# Editing a minibinder against a Myxococcia DUF1795 domain-containing protein

The binder covers a surface where a target helix lies beside several strands, offering hydrophobic side chains bordered by charged residues and loops. The target is a DUF1795 domain-containing protein from Myxococcia, possibly one domain of it.

Target sequence: MSSADVETQSFHGVQFAPPTEFELVETMLSFRAPVKDELRDPRLMHRQMNVQPNVILHRKHAKPDTPLEDIVGIALAEFIRTMVQLENVKKREFTFADGVDGFLISFDYPATKDKVLRQYHAFRLDEGILTSLALTADAIRVADSDDIENMYLQSLASLVTE

Starting binder, 92 residues: SEEEKEELKEELKEELDELQIDLLNAFLIFHVFNKLDDDDDDDDDEVIDIDVNFPFGGISFSGKLTIPPKNPQQSIFDNFEELKEELLEELE

This is the structural model for those sequences.
């Protein structure tokens, strides 16, 4: 095999060639709000939260011939099974900005004695590839502001896959 | 001073809260996504060793976190809250 047959993968300004026979099975990207001294712009309302908000993007090959609704049902069941004291559990259809239909799961959970978090999971399935965004934020702050929730939901809906 | 000790306790609590939240988030997401491909509904208990090092040097703690099939969030919660109480008591 020549070096031209080794696939170099590019993401986030990084390139490398995996060892022979290694396959890409998952992609995960994490985004976090700035912390501390970066709370100088009042238009960045998410920086007023007690917890650093974050988004995790996850992509993987879905199980063959499995409808997205079934995949999301398994995820919801697992969230319920593994997380005690879930509150405000919701599942609904969710349309991404490019017109693709997916699903949104949301729930609140006590992460520490003093902090309750809300997590949103937006799922879409494109040609056998499951893509999800998991956004985590302070549940009280999100519940008190439709503007904050709308900003987060719009960000989740902006997901486009190729 | 007592005021300096209270500021240190609050800073330590915030750092521990951040670690607890990050660990739970990472574990939950990896765990659930691994289960999306699993046809087997039989889950093994997992024990996670936790080592915590603090920025003010010389203090570290180790513990075990058992994650049962139904309540991994509760297990992480209980162990970290106990760890935080133990560490904050040592600063008294």
């Amino acid at each position: 095999m020549s070096s031209a047959d080794v696939e170099t993968q590019s993401f986030h300004g990084v390139q490398f060639a995996p060892p022979t026979e290694f396959e890409l099975v998952e992609t995960m990207l994490s985004f976090r709000a700035p912390v501390k001294d970066e709370l100088r712009d009042p238009r960045l309302m998410h920086r007023q939260m007690n917890v650093q908000p974050n988004v995790i993007l996850h992509r993987k090959h879905a199980k063959p011939d499995t409808p997205l609704e079934d995949i999301v049902g398994i995820a919801l069941a697992e969230f319920i099974r593994t997380m005690v004291q879930l509150e405000n559990v919701k599942k609904r259809e969710f349309t991404f900005a490019d017109g693709v239909d997916g699903f949104l799961i949301s729930f609140d959970y006590p992460a520490t004695k003093d902090k309750v978090l809300r997590q949103y999971h937006a799922f879409r399935l494109d040609e056998g590839i499951l893509t999800s965004l998991a956004l985590t934020a302070d549940a009280i702050r999100v519940a008190d502001s439709d503007d904050i929730e709308n900003m987060y939901l719009q960000s989740l809906a902006s997901l486009v896959t190729e | 001073s007592e005021e300096e000790k209270e500021e240190l306790k609050e800073e330590l609590k915030e750092e521990l809260d951040e670690l607890q939240i990050d660990l739970l988030n990472a574990f939950l997401i990896f765990h659930v996504f691994n289960k999306l491909d699993d046809d087997d509904d039989d889950d093994d208990d997992e024990v996670i060793d936790i080592d915590v090092n603090f920025p003010f040097g010389g203090i570290s703690f180790s513990g075990k976190l058992t994650i049962p099939p139904k309540n991994p969030q509760q297990s992480i919660f209980d162990n970290f809250e106990e760890l935080k109480e133990e560490l904050l008591e040592e600063l008294e």

The binder's first helix runs along the target's helix and strands, while a loop and the second helix meet the target near Thr82 and Ala111. All structures and outcomes here are computed predictions, untested by experiment. Each step edits the template, meaning the best design so far, and is compared with it. Edited residues always belong to the binder.

## Step 1: Positions 28, 33, 37 and 72

Carrying Leu28 to Trp, Phe33 to Leu, Asp37 to Tyr and Pro72 to Ser, the binder forms a predicted interaction that about matches the template's. Trp28 trades target Phe79 for Tyr109. The smaller Leu33 keeps only target His58, giving up Lys60, Leu130 and Ser132. Tyr37 replaces a salt bridge to target Lys60 with packing from His58 to Ala62 and against Leu130, and Ser72 forms a backbone hydrogen bond with target Thr82. Gains and losses may cancel, and the template stays.

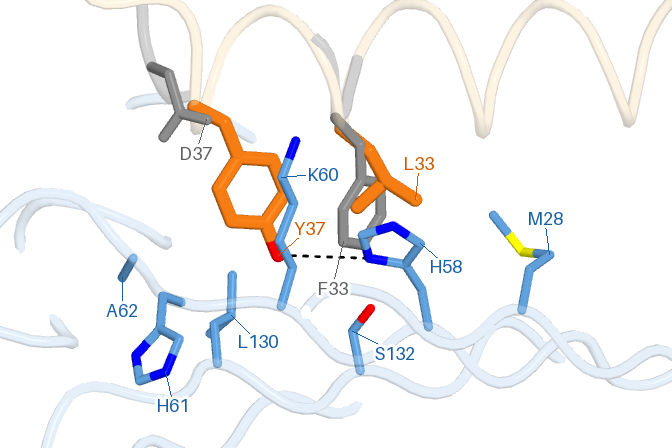
Asp37 to Tyr and Phe33 to Leu near target His58, Lys60 and Leu130, with old side chains gray, new ones orange and target residues blue. Each close-up shows one of several predicted models, with close polar atoms joined by dashes; some don't hold up in repeat predictions, and the text doesn't count them.

## Step 2: Positions 27, 51, 73 and 75

With Phe27 to Leu, Asp51 to Leu, Gln73 to Asn and Ser75 to Gln, the modelled complex holds together much as before. Positions 27, 51 and 75 have no lasting target contact in either form. The shorter Asn73 stays by target Thr82 and Met83 but loses hydrogen bonds to the backbone of Val84 and Pro110. Nothing is carried forward.

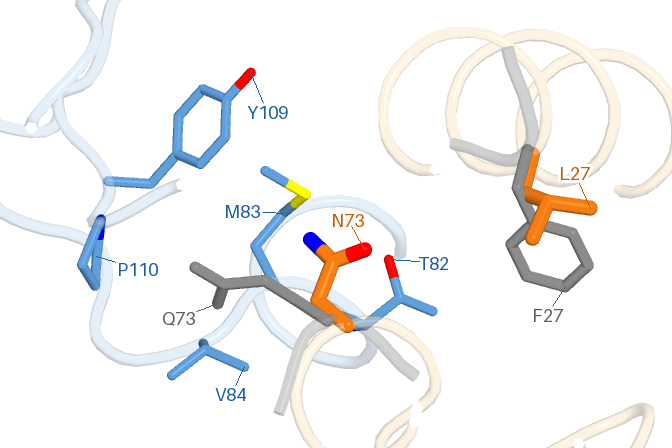
Gln73 to Asn and Phe27 to Leu, with target Thr82, Met83, Val84 and Pro110.

## Step 3: Positions 13, 31, 35 and 81

After Lys13 to His, His31 to Arg, Lys35 to Trp and Glu81 to Gln, the binder is predicted to hold the target more loosely than the template does. In the template, Lys13 pairs with target Asp114, His31 and Lys35 lean on target Glu78, and Glu81 meets target Lys113. The variant has no reliable placement, so its contacts cannot identify the cause. It is dropped.

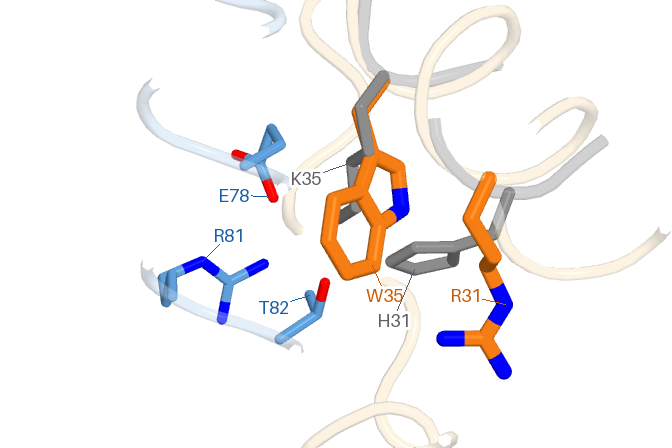
Lys35 to Trp and His31 to Arg, with target Glu78, Arg81 and Thr82.

## Step 4: Positions 69 and 70

Against the target, the variant with Pro69 to Leu and Lys70 to Ser performs better than the template in the prediction. A backbone hydrogen bond to target Arg81 shifts along the binder's loop from position 69 to 70, leaving Leu69 without steady contact. Removing a lysine near that arginine may ease repulsion, and replacing proline may let the loop settle, but the effects cannot be separated. Both edits enter the template.

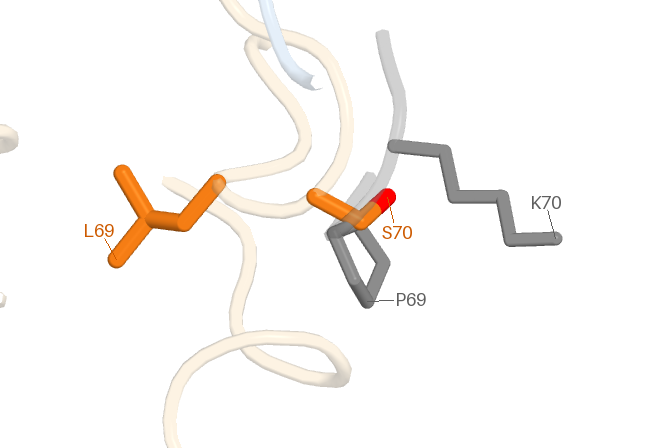
Lys70 to Ser and Pro69 to Leu, with the old binder laid onto the new pose and no target residue near enough to draw.

## Step 5: Position 32

For predicted binding, Val32 to Thr is inconsequential. This first-helix valine rests against Ala75, Glu78 and Phe79 on the target helix. Threonine keeps Ala75 and Phe79, suggesting that its similar branched shape is enough despite the polar hydroxyl. Val32 stays.

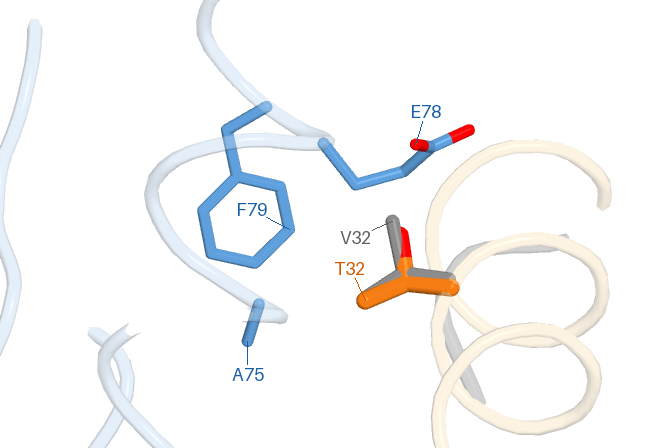
Val32 to Thr beside target Ala75, Glu78 and Phe79.

## Step 6: Positions 37 and 72

Checked in silico, Asp37 to Phe with Pro72 to Leu looks like an upgrade. At the end of the first helix, Phe37 gives up the salt bridge and lies against target Lys60, His61, Ala62 and Leu130, where a ring can cover nonpolar surface. At the start of the second helix, Leu72 forms a backbone hydrogen bond with target Thr82. Similar contacts brought no net gain in step 1, so the accompanying residues probably matter. Both edits are kept, with neither credited alone.

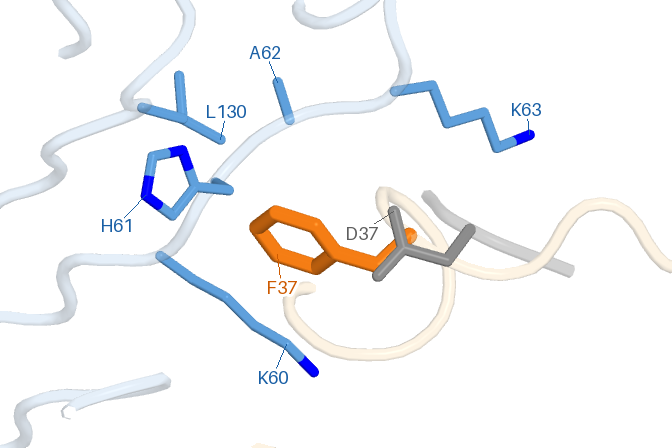
Asp37 to Phe beside target Lys60, His61, Ala62 and Leu130.

## Step 7: Positions 29, 32, 77 and 85

Carrying Ile29 to Val, Val32 to Leu, Phe77 to Trp and Glu85 to Tyr, the binder forms a far weaker predicted interaction than the template. In the template, Ile29 meets target Ile56, Gln119 and Ala134, Val32 meets the target helix, and Phe77 covers target Ala111 to Lys113; Glu85 has no lasting contact. Resizing several packed side chains may spoil the fit, but no dependable pose emerges to show how. The template stands.

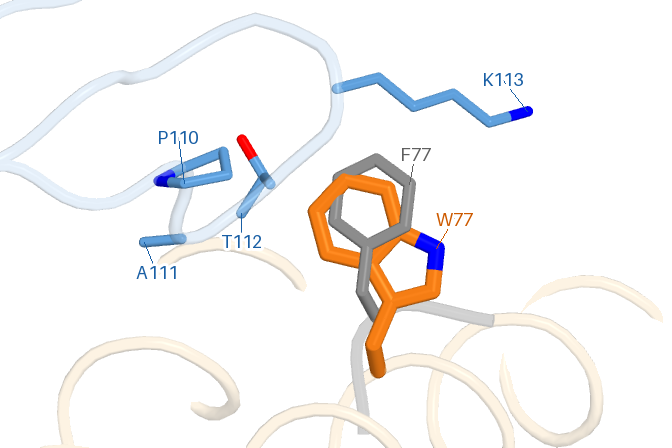
Phe77 to Trp, with target Pro110, Ala111, Thr112 and Lys113.

## Step 8: Positions 71 and 73

With Asn71 to Gly and Gln73 to Asn, the computed complex stays about as stable as before. Gly71 takes over the backbone hydrogen bond to target Thr82 from position 73. Asn73 keeps target Met83 and the Pro110 backbone, exchanging Gln85 for a bond to the Val84 backbone. Farther away, binder Lys13 and Glu14 lose their salt bridges, perhaps offsetting any local benefit. Neither edit is kept.

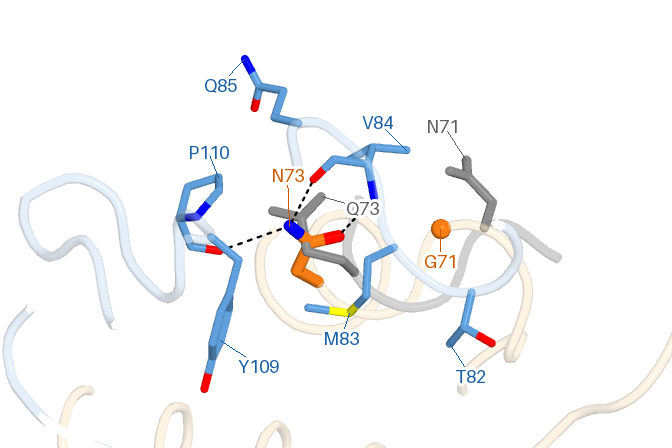
Gln73 to Asn and Asn71 to Gly, with target Thr82, Met83, Val84 and Pro110.

## Step 9: Position 20

After Gln20 to Met, the binder is expected to grip the target more loosely than the template does. Methionine still touches target Thr112 but has no amide to hydrogen bond with the Ala111 backbone. Binder Lys13, Glu14 and Asp17 also lose their salt bridges to target Asp114 and Lys115. The glutamine therefore seems to position this stretch of the first helix, and it stays.

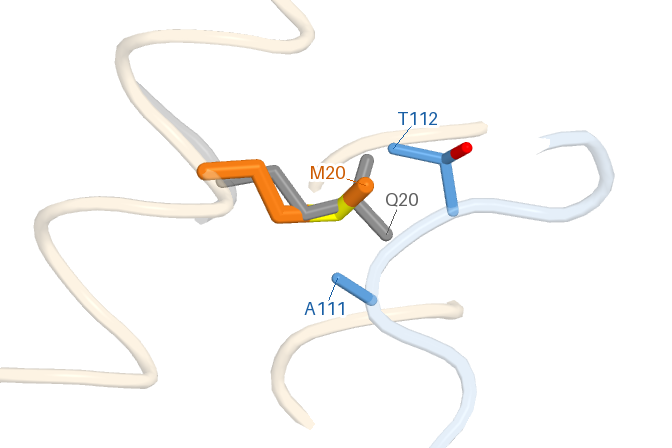
Gln20 to Met beside target Ala111 and Thr112.

## Step 10: Positions 15, 26, 30 and 77

Against the target, the variant with Glu15 to Gln, Ala26 to Gln, Phe30 to Ser and Phe77 to Ile is predicted to outperform the template. Positions 15 and 26 make no lasting contact before or after. Ser30 gives up target Met28 and only grazes His58, while Ile77 keeps target Ala111 and Thr112 but leaves Lys113. These thinner contacts do not explain the gain. All four edits join the template.

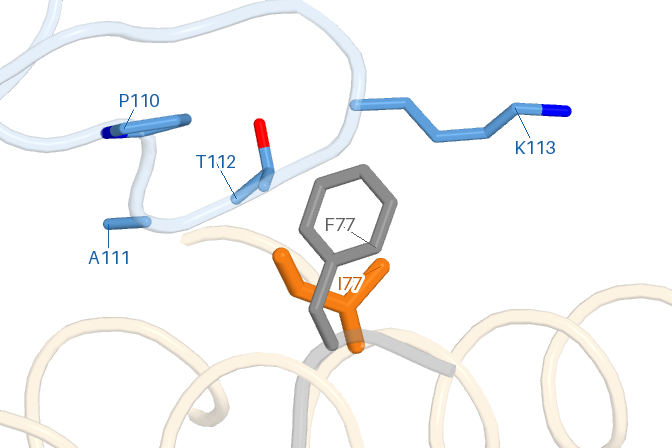
Phe77 to Ile beside target Pro110, Ala111, Thr112 and Lys113.

## Step 11: Positions 36 and 69

For modelled binding, Leu36 to Arg with Leu69 to Trp is harmful. Leu36 fills a hydrophobic patch of target Ile71, Ile74 and Ala75, whereas Arg36 merely brushes Ile74. Binder Phe37 also pulls away from target Lys60, His61 and Ala62. Position 69 remains marginal, so the charge at this nonpolar patch is the likelier cause, though it is not isolated. Both edits are discarded.

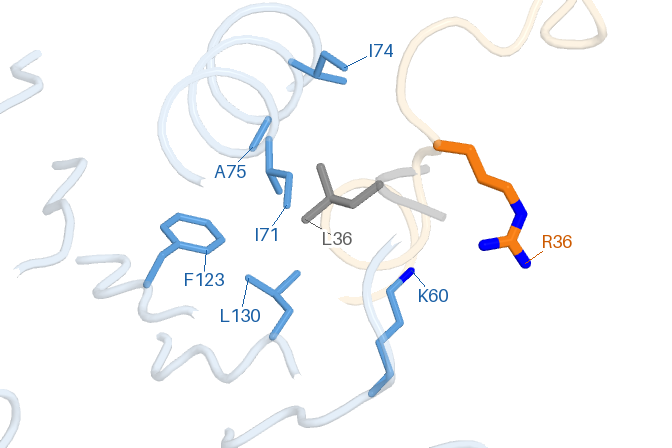
Leu36 to Arg near target Ile71, Ile74 and Ala75.

## Step 12: Positions 7, 22, 28 and 37

Checked in silico, the set of Glu7 to Leu, Asp22 to Ser, Leu28 to Met and Phe37 to Ser looks like a wash. Position 7 is peripheral. Ser22 loses the salt bridge to target Arg32, and Ser37 retains only target Lys60. Met28 adds target Tyr109 to Phe79 and Met83, while binder Phe33 picks up target Leu130 and Ser132. That packing may compensate, and the ring at 37 appears dispensable here. The template is unchanged.

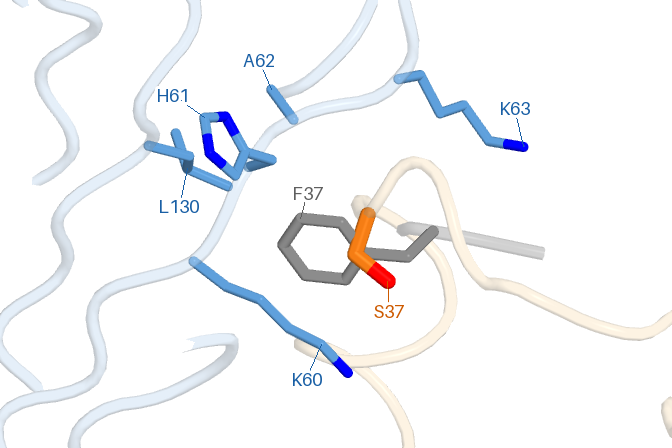
Phe37 to Ser near target Lys60, His61, Ala62 and Leu130.

## Step 13: Position 73

Carrying Gln73 to Asn, the binder forms a far stronger predicted interaction than the template. Asn73 leaves target Gln85 but keeps Met83 and the hydrogen bonds to the Val84 and Pro110 backbone. Binder Asn71 gains a backbone bond with target Thr82. The shorter amide may seat this region more snugly, though the contacts hardly explain so large a gain. The same edit brought no net benefit in steps 2 and 8, so its value seems to depend on the rest of the binder. Asn73 is adopted.

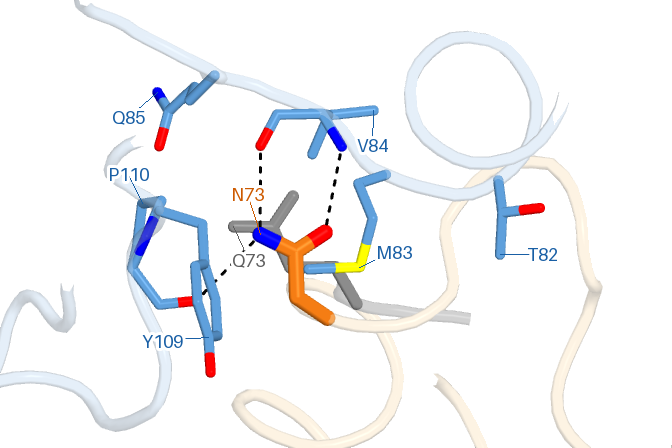
Gln73 to Asn among target Thr82, Met83, Val84, Gln85 and Pro110.

## Step 14: Positions 33, 37, 69 and 73

Owing to Phe33 to Leu, Phe37 to Ile, Leu69 to His and Asn73 to Phe, the modelled complex weakens sharply. Leu33 retains only target His58 and Ile37 only target Lys60, so both leave Leu130. Phe73 rests on target Thr82 and Met83 but loses the bonds to Val84 and Pro110, while His69 gains one to target Arg81. Losing either ring was tolerated in earlier combinations, so losing both, or the amide at 73, may be the problem. The variant is dropped.

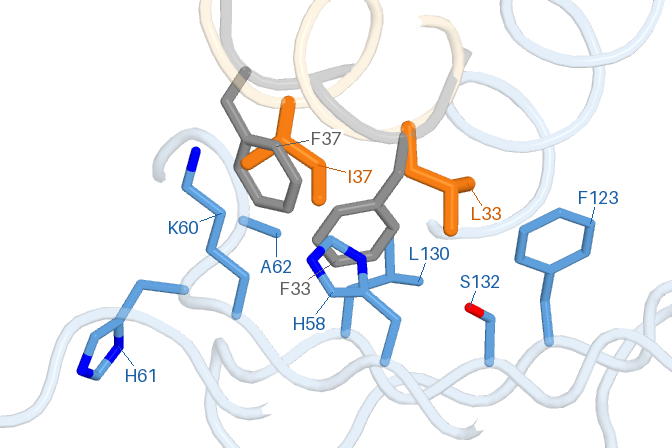
Phe33 to Leu and Phe37 to Ile near target His58, Lys60 and Leu130.

## Step 15: Positions 39 and 70

After Asp39 to Glu and Ser70 to Thr, the binder is predicted to hold on about as tightly as the template. Both loop edits preserve the chemistry: Glu39 keeps the salt bridge to target Lys63, and Thr70, like serine, only skims target Arg81, Thr82 and Val84. Neither is carried forward.

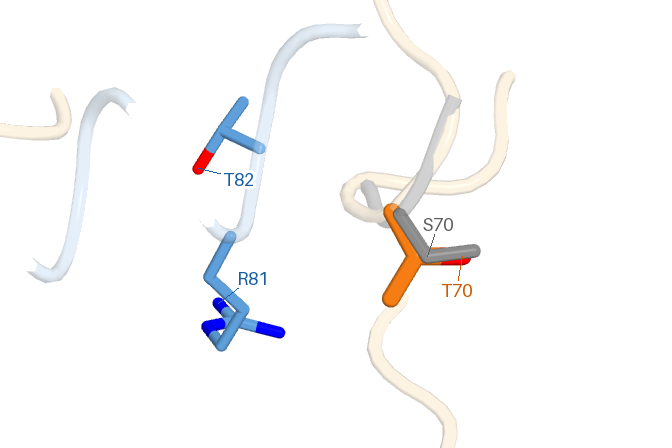
Ser70 to Thr near target Arg81 and Thr82.

## The final design and what the target favors

The best design comes from step 13 and also carries the edits of steps 4, 6 and 10. It is predicted to bind far better than the start, with a confidently modelled interface.

Final binder: SEEEKEELKEELKEQLDELQIDLLNQFLISHVFNKLFDDDDDDDDEVIDIDVNFPFGGISFSGKLTIPLSNLNQSIIDNFEELKEELLEELE

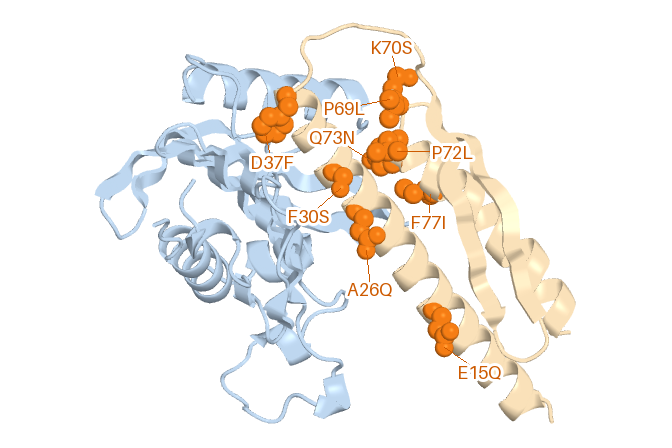
The final complex, with the target pale blue, the binder pale orange and side chains that differ from the start as orange spheres.

The predictions favor a largely nonpolar face on the binder's first helix. Leu28, Val32 and Leu36 follow the target helix, Leu24 meets target Tyr109, and Ile29, Phe33 and Phe37 cover the strands and adjoining loop. Threonine at 32 is tolerated, as is methionine at 28 in combination. On the second helix, Leu72 and Ile77 add packing near target Met83 and Ala111.

They also favor amides that reach the target backbone: Gln20 for Ala111 and, in this binder, the short Asn73 for Val84 and Pro110. Small polar residues suit binder position 70. Acidic binder residues at 17, 22 and 39 complement target Lys115, Arg32 and Lys63, although the pairing at 22 appears expendable.

The clearest edit to avoid is methionine at 20. Evidence from combined edits also argues against a charge at 36, resizing 29, 32 and 77 together, and removing both rings at 33 and 37 along with the amide at 73.